# Swaps in a minibinder against thioredoxin

The target was thioredoxin from Actinomycetaceae.

Target sequence: MATLEITTENLQDTIEKNDIVFLDFWADWCPPCRAFGPVFEAASREHPEMVFGKVDTESQPALAAAFKITSIPTLVAFRGGKQVFAQPGALNAQGLGRVIAEVAQ

Starting minibinder: NNEDDRRRRNPKIMILFANLAKRILEKGGFSDDEVRRILREGLEEYLAEQDWTEEQREEARRNFEEAIEKFLEIRRR

The predicted pose of the binder on its target:
């Protein structure tokens, strides 16, 4: 499944109706975000049972504040409607794969 | 105490914050003090409906204050 755009209007439904949700907080002006984006998108296709959501911090300042985002990219994960992971920094495919496996345990 | 940990990671307060903050941005024209008042009042209305301990209520207030200050910082940009 391709990535999903996350806004204040769909965040709650997304995390409540899906077992595992990853969020990528990003912005266009952020070079490491642009490097991480393709890695995140590829993972979304490898894990069609999970949701991979992108939060554009320029258009979603309320969400950036709510999650207390201090640097981008930041990866957040929800399982069973609860936040279980948050880590700043871009990951490569291997690193993201390890996080996905850990969240899915 | 896994139930308390799960409750602290519950996103409902975060979602409440995000929805209120979005409405504040849409309407515009609020001072920093008005923003703080609106967000604090929204939290207190939510807490009044919860069967939580005072420790849990105070933790929620601290987390909300951190988000408020981040929001005001972002708004000033």

All structures and binding outcomes here were predicted by computer, and none was measured.

## 1. Ala21→Leu and Ala67→Gly

With Ala21→Leu in the binder's helix 1 and Ala67→Gly in helix 3, computed binding went down sharply from the starting design. Ala21 had rested against target Ala62, while Ala67 had only grazed target Ala65 and Lys68. The variant could not be placed reliably on the target. Leucine may have crowded a close fit, or glycine may have loosened its helix, but the effects could not be separated.

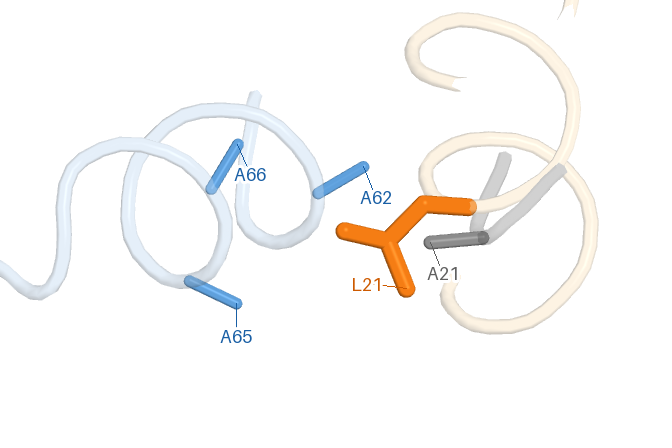
Ala21→Leu overlaid on the earlier pose, with the old side chain in gray, the new one in orange, and target Ala62, Ala65 and Ala66 in blue. In every panel, a dashed line is a polar contact in that particular model; the text goes by what most predictions agree on, which may be fewer bonds.

## 2. Phe17→Ala

The single swap Phe17→Ala in helix 1 greatly decreased predicted affinity. The phenylalanine had lain across target Ala65 and Ala66, and without it no dependable bound structure emerged. These alanines offer a low, nonpolar stretch of helix, which a broad ring can probably cover far better than a methyl group. The starting design was kept.

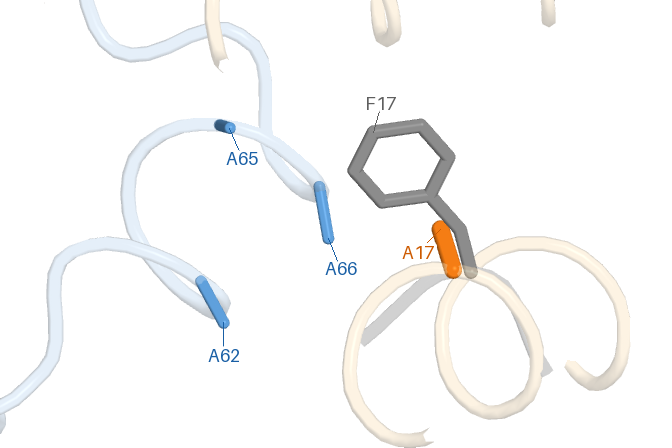
Phe17→Ala overlaid on the earlier pose, beside target Ala62, Ala65 and Ala66.

## 3. Lys22→Gln

Computed binding went up with Lys22→Gln in helix 1, and this variant became the best design so far. Lysine had touched target Thr8 and formed a salt bridge with target Glu9. Neutral glutamine kept the Thr8 contact and gave up the bridge. The charge pair was apparently dispensable, as solvent-exposed ones often are, though the contacts did not explain the gain.

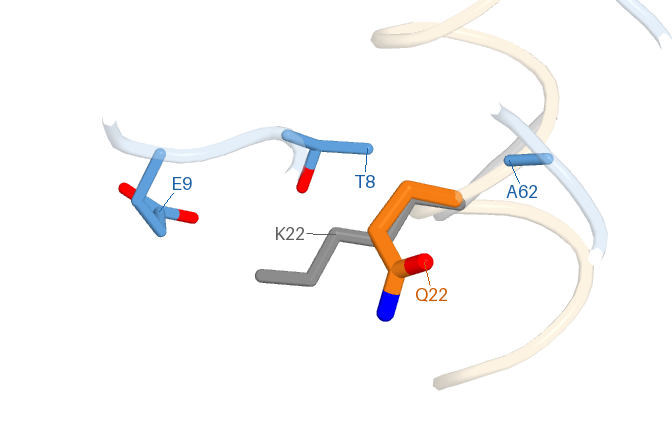
Lys22→Gln with target Thr8, Glu9 and Ala62.

## 4. Ile15→Asn

After Ile15→Asn in the binder's helix 1, predicted affinity decreased steeply, and the swap was dropped. Asparagine still lay against target Gln12, as isoleucine had, and even added a hydrogen bond to it. Elsewhere, binder Arg8 lost contact with target Lys82, and binder Arg9 lost its packing and backbone hydrogen bond with target Gln83. The new bond probably could not repay the loss of nonpolar surface, and asparagine also tends to suit helices poorly.

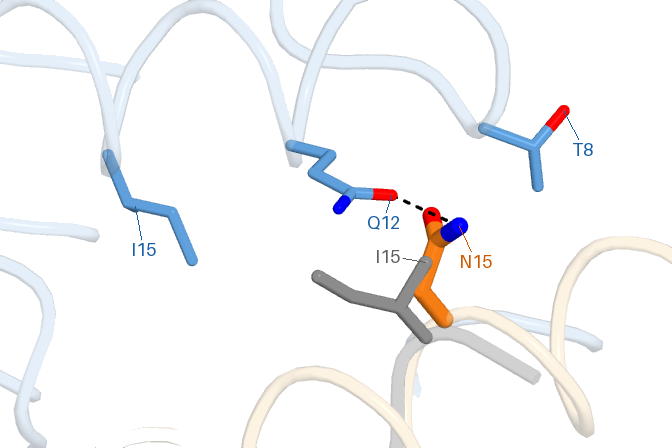
Binder Ile15→Asn with target Thr8, Gln12 and Ile15.

## 5. Phe17→Glu and Ala18→Ile

Pairing Phe17→Glu with Ala18→Ile, both in helix 1, sent computed binding far down. Phe17 had covered target Ala65 and Ala66, and Ala18 had sat just within reach of target Thr8, Ala62, Leu63 and Ala66. The variant had no trustworthy placement. A charge facing nonpolar surface was one likely cause, and a branched side chain in a narrow gap was another.

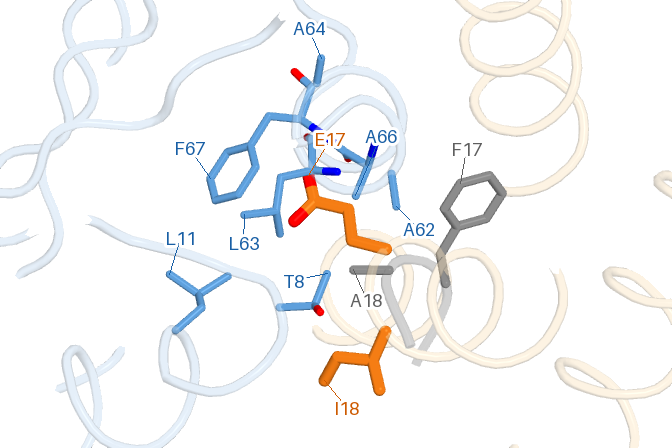
Phe17→Glu and Ala18→Ile overlaid on the earlier pose, near target residues including Thr8, Ala62, Leu63 and Ala66.

## 6. Phe17→Val, Ala21→His and Ala67→Pro

This variant combined Phe17→Val, Ala21→His and Ala67→Pro, and predicted affinity decreased by a wide margin. The original residues had all faced the target helix bearing Ala62, Ala65 and Ala66, but the new arrangement was too uncertain to read. Any of the swaps could have been responsible: valine has less reach than phenylalanine, histidine needs more room than alanine, and proline would likely disrupt helix 3.

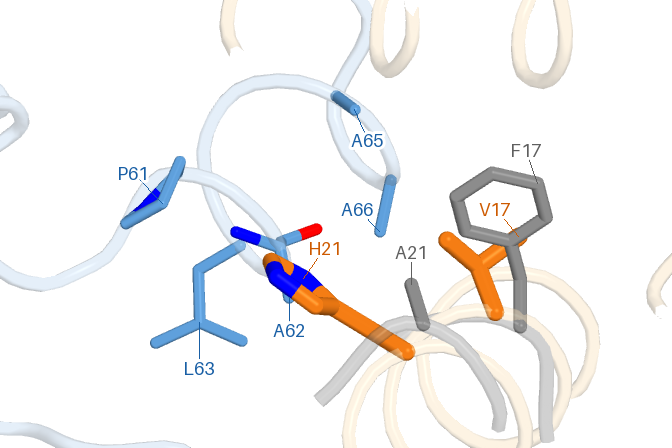
Phe17→Val and Ala21→His overlaid on the earlier pose, with target Pro61, Ala62, Leu63, Ala65 and Ala66.

## 7. Arg9→Leu and Leu25→Gln

Computed binding went down with Arg9→Leu and Leu25→Gln in helix 1, so Lys22→Gln remained the only swap carried forward. Leu9 stayed against target Gln83 but lacked the backbone hydrogen bond that Arg9 had made. Gln25 still met target Pro61, though its amide was presumably a poorer partner for that nonpolar ring. Binder Pro11 also slipped away from target Ile15 and Gly81, suggesting a shift that could not be assigned to either swap alone.

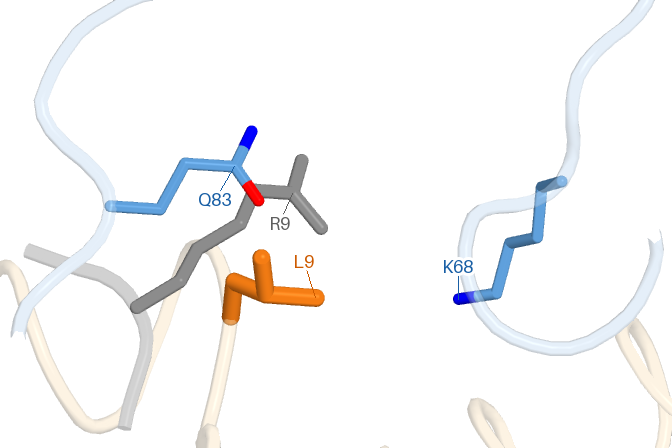
Arg9→Leu with target Lys68 and Gln83.

## 8. Met14→Trp, Asn19→Glu and Ala67→Asp

Met14→Trp and Asn19→Glu in helix 1, together with Ala67→Asp in helix 3, greatly decreased predicted affinity. Met14 had nestled among target Ala66, Phe67 and Phe78. Asn19 had only brushed target Thr8, as Ala67 had brushed target Ala65, Ala66 and Lys68. No reliable complex was obtained. Rigid tryptophan may not have fitted where flexible methionine did, or aspartate may have brought a charge too near the target's backbone carbonyls.

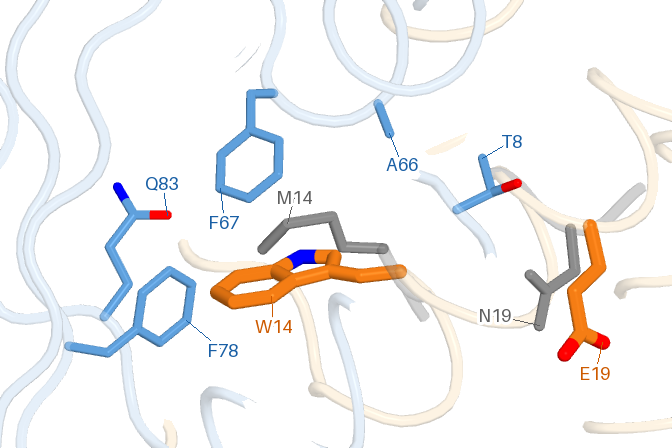
Met14→Trp and Asn19→Glu overlaid on the earlier pose, with target Thr8, Ala66, Phe67, Phe78 and Gln83.

## 9. Arg7→Leu and Trp52→Tyr

Predicted affinity increased with Arg7→Leu in helix 1 and Trp52→Tyr in a loop, and both swaps joined the best design so far. Neither position touched the target consistently, before or after. Packing was actually lost between binder Arg8, Arg9 and Pro11 and target Lys82, Gln83 and Gly81, respectively. The contacts therefore did not account for the gain, which may have arisen within the binder's own fold.

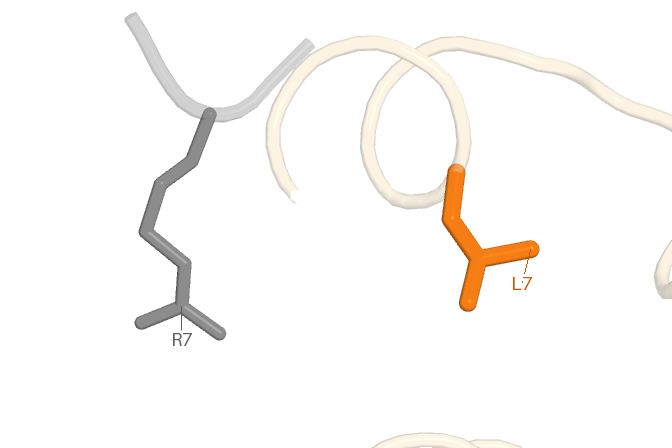
Arg7→Leu with the old binder overlaid on the new pose and no target residue near enough to draw.

## 10. Ala67→Ser

Ala67→Ser in helix 3 left computed binding about where it was, and the variant was not adopted. Where alanine had skimmed target Ala65, Ala66 and Lys68, serine made a hydrogen bond to the backbone of Ala65. Binder Lys70 also gained one to the backbone of target Ile69. A small hydroxyl seemed to fit here, but the new bonds may only have replaced bonds to water.

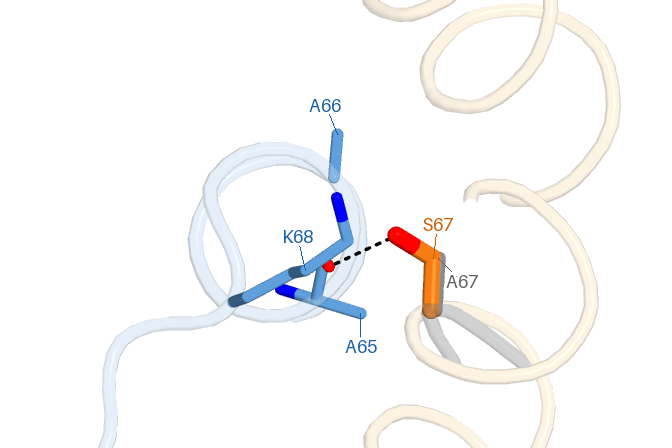
Ala67→Ser with target Ala65, Ala66 and Lys68.

## 11. Phe17→Asn and Glu66→Lys

When Phe17→Asn in helix 1 came with Glu66→Lys in helix 3, computed binding went down heavily. The swaps removed the ring over target Ala65 and Ala66 and reversed the charge that had formed a salt bridge with target Lys68. The binder's position became uncertain. Losing the ring may have been enough, as in variant 2, and repulsion between the lysines could have added to it.

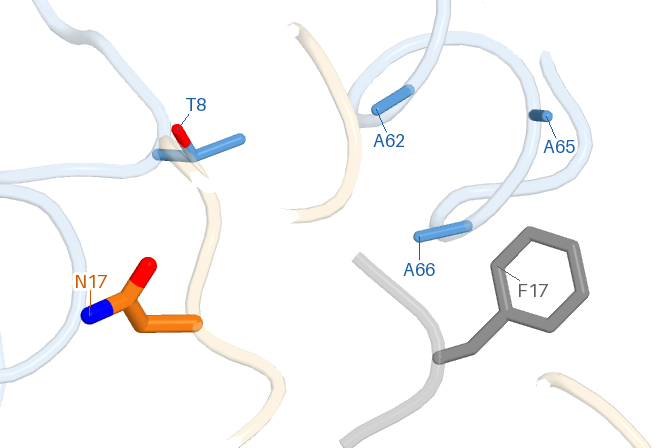
Phe17→Asn overlaid on the earlier pose, with target Thr8, Ala62, Ala65 and Ala66.

## 12. Glu54→Asp

Predicted affinity was essentially unchanged by Glu54→Asp in helix 3, and the swap was not kept. Neither acid had a lasting contact with the target, so shortening the side chain probably mattered little. The hydrogen bond from binder Lys70 to the backbone of target Ile69 appeared again, still without a clear benefit.

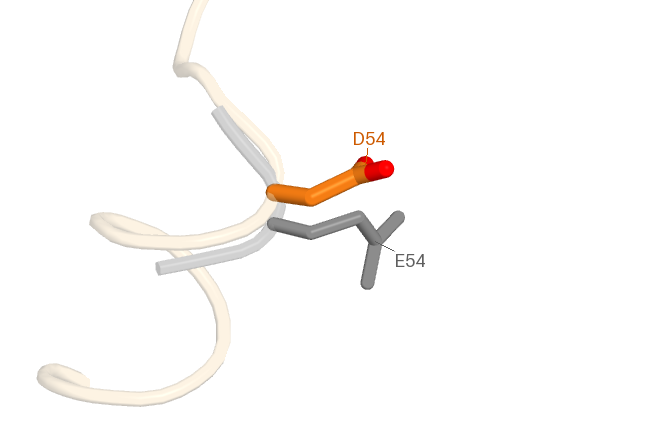
Glu54→Asp, with no target residue close enough to show.

## 13. Arg57→Lys

With Arg57→Lys in helix 3, computed binding held steady, and the best design so far stayed the same. The swap preserved a positive charge at a position where neither residue engaged the target, which probably explained its lack of effect.

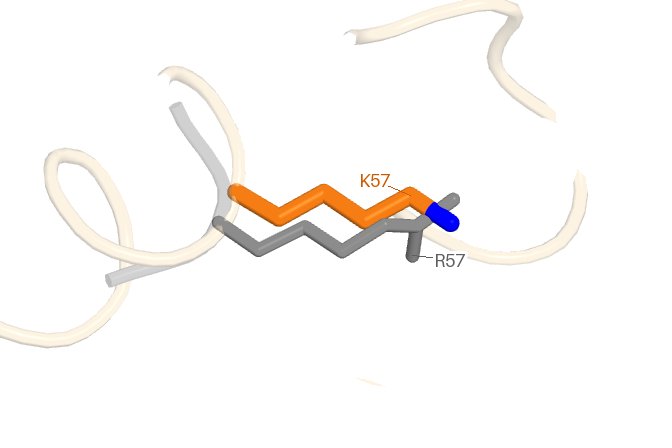
Arg57→Lys, with no target residue within drawing range.

## 14. Asp32→Glu

Asp32→Glu in helix 2 made no appreciable difference to predicted affinity and was set aside. The side chain grew longer and kept its charge, but glutamate found no regular partner on the target, just as aspartate had found none.

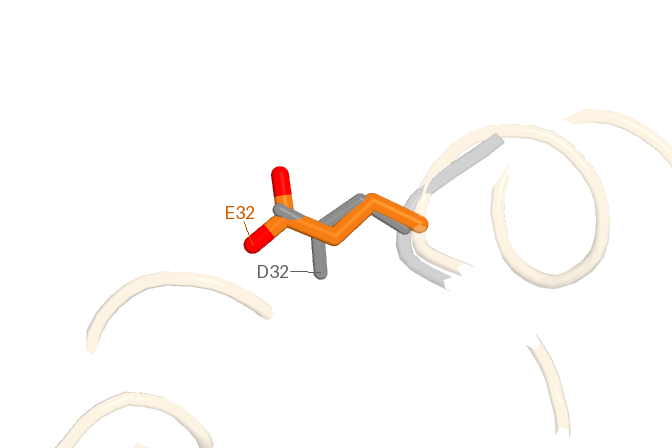
Asp32→Glu, with no target residue nearby to draw.

## 15. Ala21→Leu and Asn63→Ile

Predicted affinity decreased sharply with Ala21→Leu in helix 1 and Asn63→Ile in helix 3. Leu21 still met target Ala62, but Ile63 offered nothing in place of the hydrogen bond from Asn63 to target Lys68. Along helix 3, Glu66 stopped packing against target Lys68, and Lys70 and Ile74 came off target Ala65.

In helix 1, binder Ile15 and Ala18 gained contacts with target Leu11 and Ala62, respectively, while Arg8 came near the like charge of target Lys68. The pattern suggested that the binder had tilted away from its helix 3 contacts, whether through leucine's bulk, the lost hydrogen bond or both.

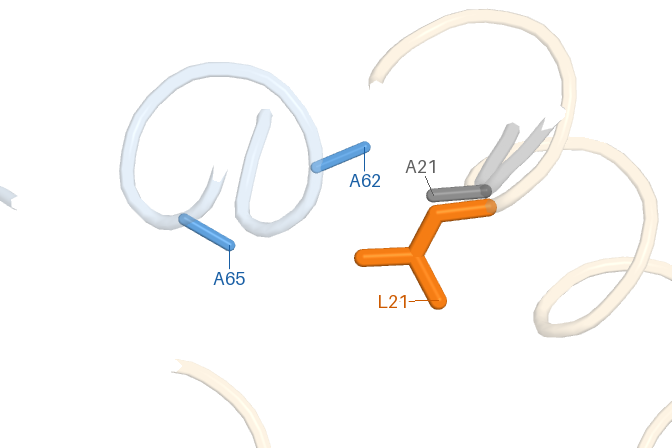
Ala21→Leu with target Ala62 and Ala65.

## 16. Pro11→Ala, Arg57→Lys and Ala67→Ser

Combining Pro11→Ala in helix 1 with Arg57→Lys and Ala67→Ser in helix 3 made computed binding go up, giving a new best design so far. Pro11 had pressed against target Ile15 and Phe78, whereas alanine only grazed target Phe78 and Gly81. Ser67 hydrogen-bonded to the backbone of target Ala65 and Ala66, and Lys57 stayed out of the interface.

Binder Asp4 and Leu7 now lay against target Lys82, with Asp4 forming a salt bridge. Binder Arg9 lost its backbone hydrogen bond to target Gln83, and binder Glu66 its salt bridge to target Lys68. Because the helix 3 swaps had each been neutral alone, removing proline may have let helix 1 settle differently, though a joint effect remained possible.

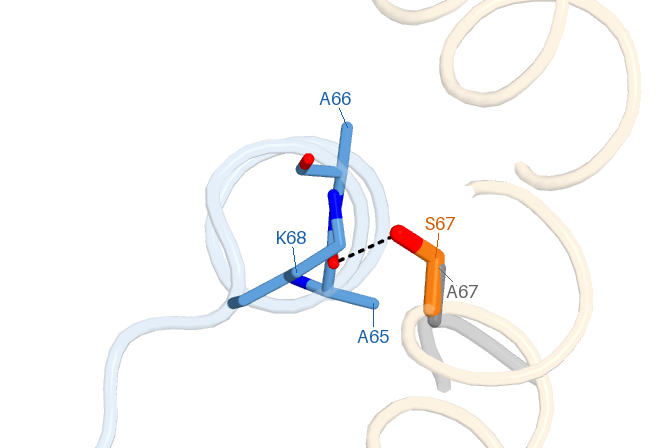
Ala67→Ser beside target Ala65, Ala66 and Lys68.

## 17. Asp5→Glu and Lys70→Thr

Computed binding stayed roughly level with Asp5→Glu in helix 1 and Lys70→Thr in helix 3, and neither was retained. Position 5 had no persistent target contact in either form. Thr70 kept lysine's contact with target Ala65 and added target Lys68, but lost the hydrogen bond to the backbone of target Ile69. Binder Glu66 regained its salt bridge with target Lys68, so gains and losses may have offset each other.

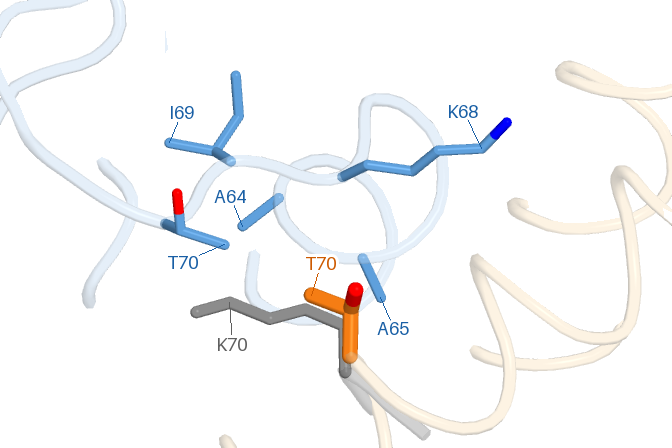
Lys70→Thr with target Ala64, Ala65, Lys68, Ile69 and Thr70.

## 18. Lys70→Phe

Lys70→Phe in helix 3 left predicted affinity about the same, so lysine stayed. The ring spread over target Ala65, Lys68, Ile69 and Thr70, and the salt bridge from binder Glu66 to target Lys68 returned, while the hydrogen bond to the Ile69 backbone disappeared. Covering more of this partly polar target loop seemed to bring no net reward.

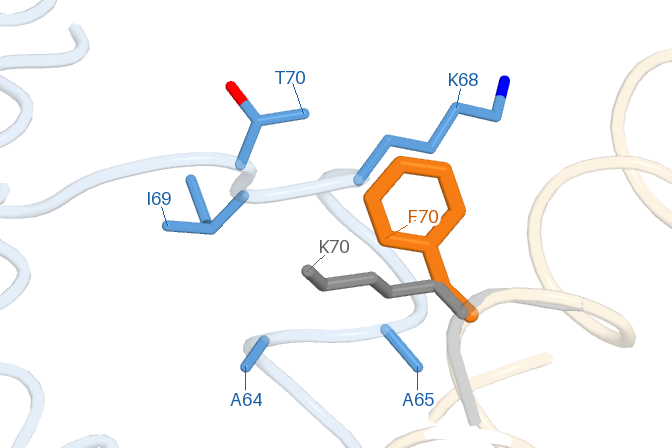
Lys70→Phe with target Ala64, Ala65, Lys68, Ile69 and Thr70.

## The final design and what the predictions favored

Variant 16 was the best overall, with predicted affinity far above that of the starting design and a confidently modelled interface. It carried Arg7→Leu, Pro11→Ala, Lys22→Gln, Trp52→Tyr, Arg57→Lys and Ala67→Ser.

Final minibinder: NNEDDRLRRNAKIMILFANLAQRILEKGGFSDDEVRRILREGLEEYLAEQDYTEEQKEEARRNFEESIEKFLEIRRR

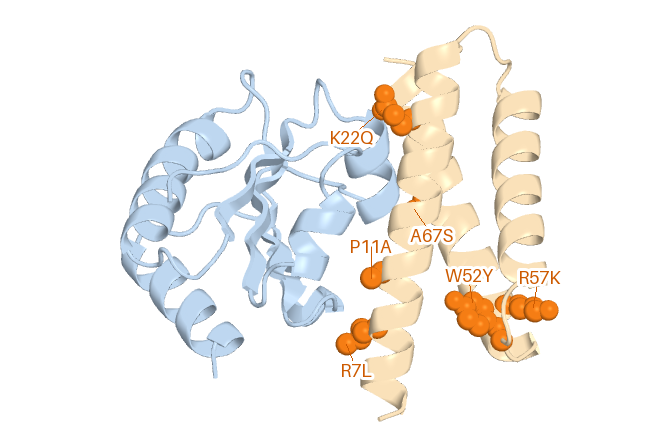
The final complex, with the target in pale blue, the binder in pale orange and side chains that differ from the start as orange spheres.

The predictions favored a close, largely nonpolar fit of binder helices 1 and 3 against the target's alanine-rich helix, from Pro61 to Phe67. Single swaps gave the clearest support for a broad ring at binder position 17, over target Ala65 and Ala66, and a hydrophobic side chain at position 15, against target Gln12. Evidence from combined swaps was less direct, but pointed to flexible Met14, nonpolar Leu25, small residues at 18 and 21, and a hydrogen-bonding Asn63. Position 67 accepted alanine or serine. Binder Phe71 and Ile74 completed this surface but were never varied.

The edges were more tolerant. Neutral glutamine was favored over lysine at binder position 22, and position 70 accepted lysine, threonine or phenylalanine. The best design had alanine at 11, with Asp4 and Leu7 against target Lys82. Conservative swaps away from the interface did little on their own.

The predictions argued against shrinking Phe17 or making binder positions 15 and 17 polar. More tentatively, they disfavored added bulk at 14, 18 or 21, and glycine, proline or aspartate at 67. An extra hydrogen bond or salt bridge did not reliably raise computed binding, and preserving the snug fit over the target's alanines appeared to matter more.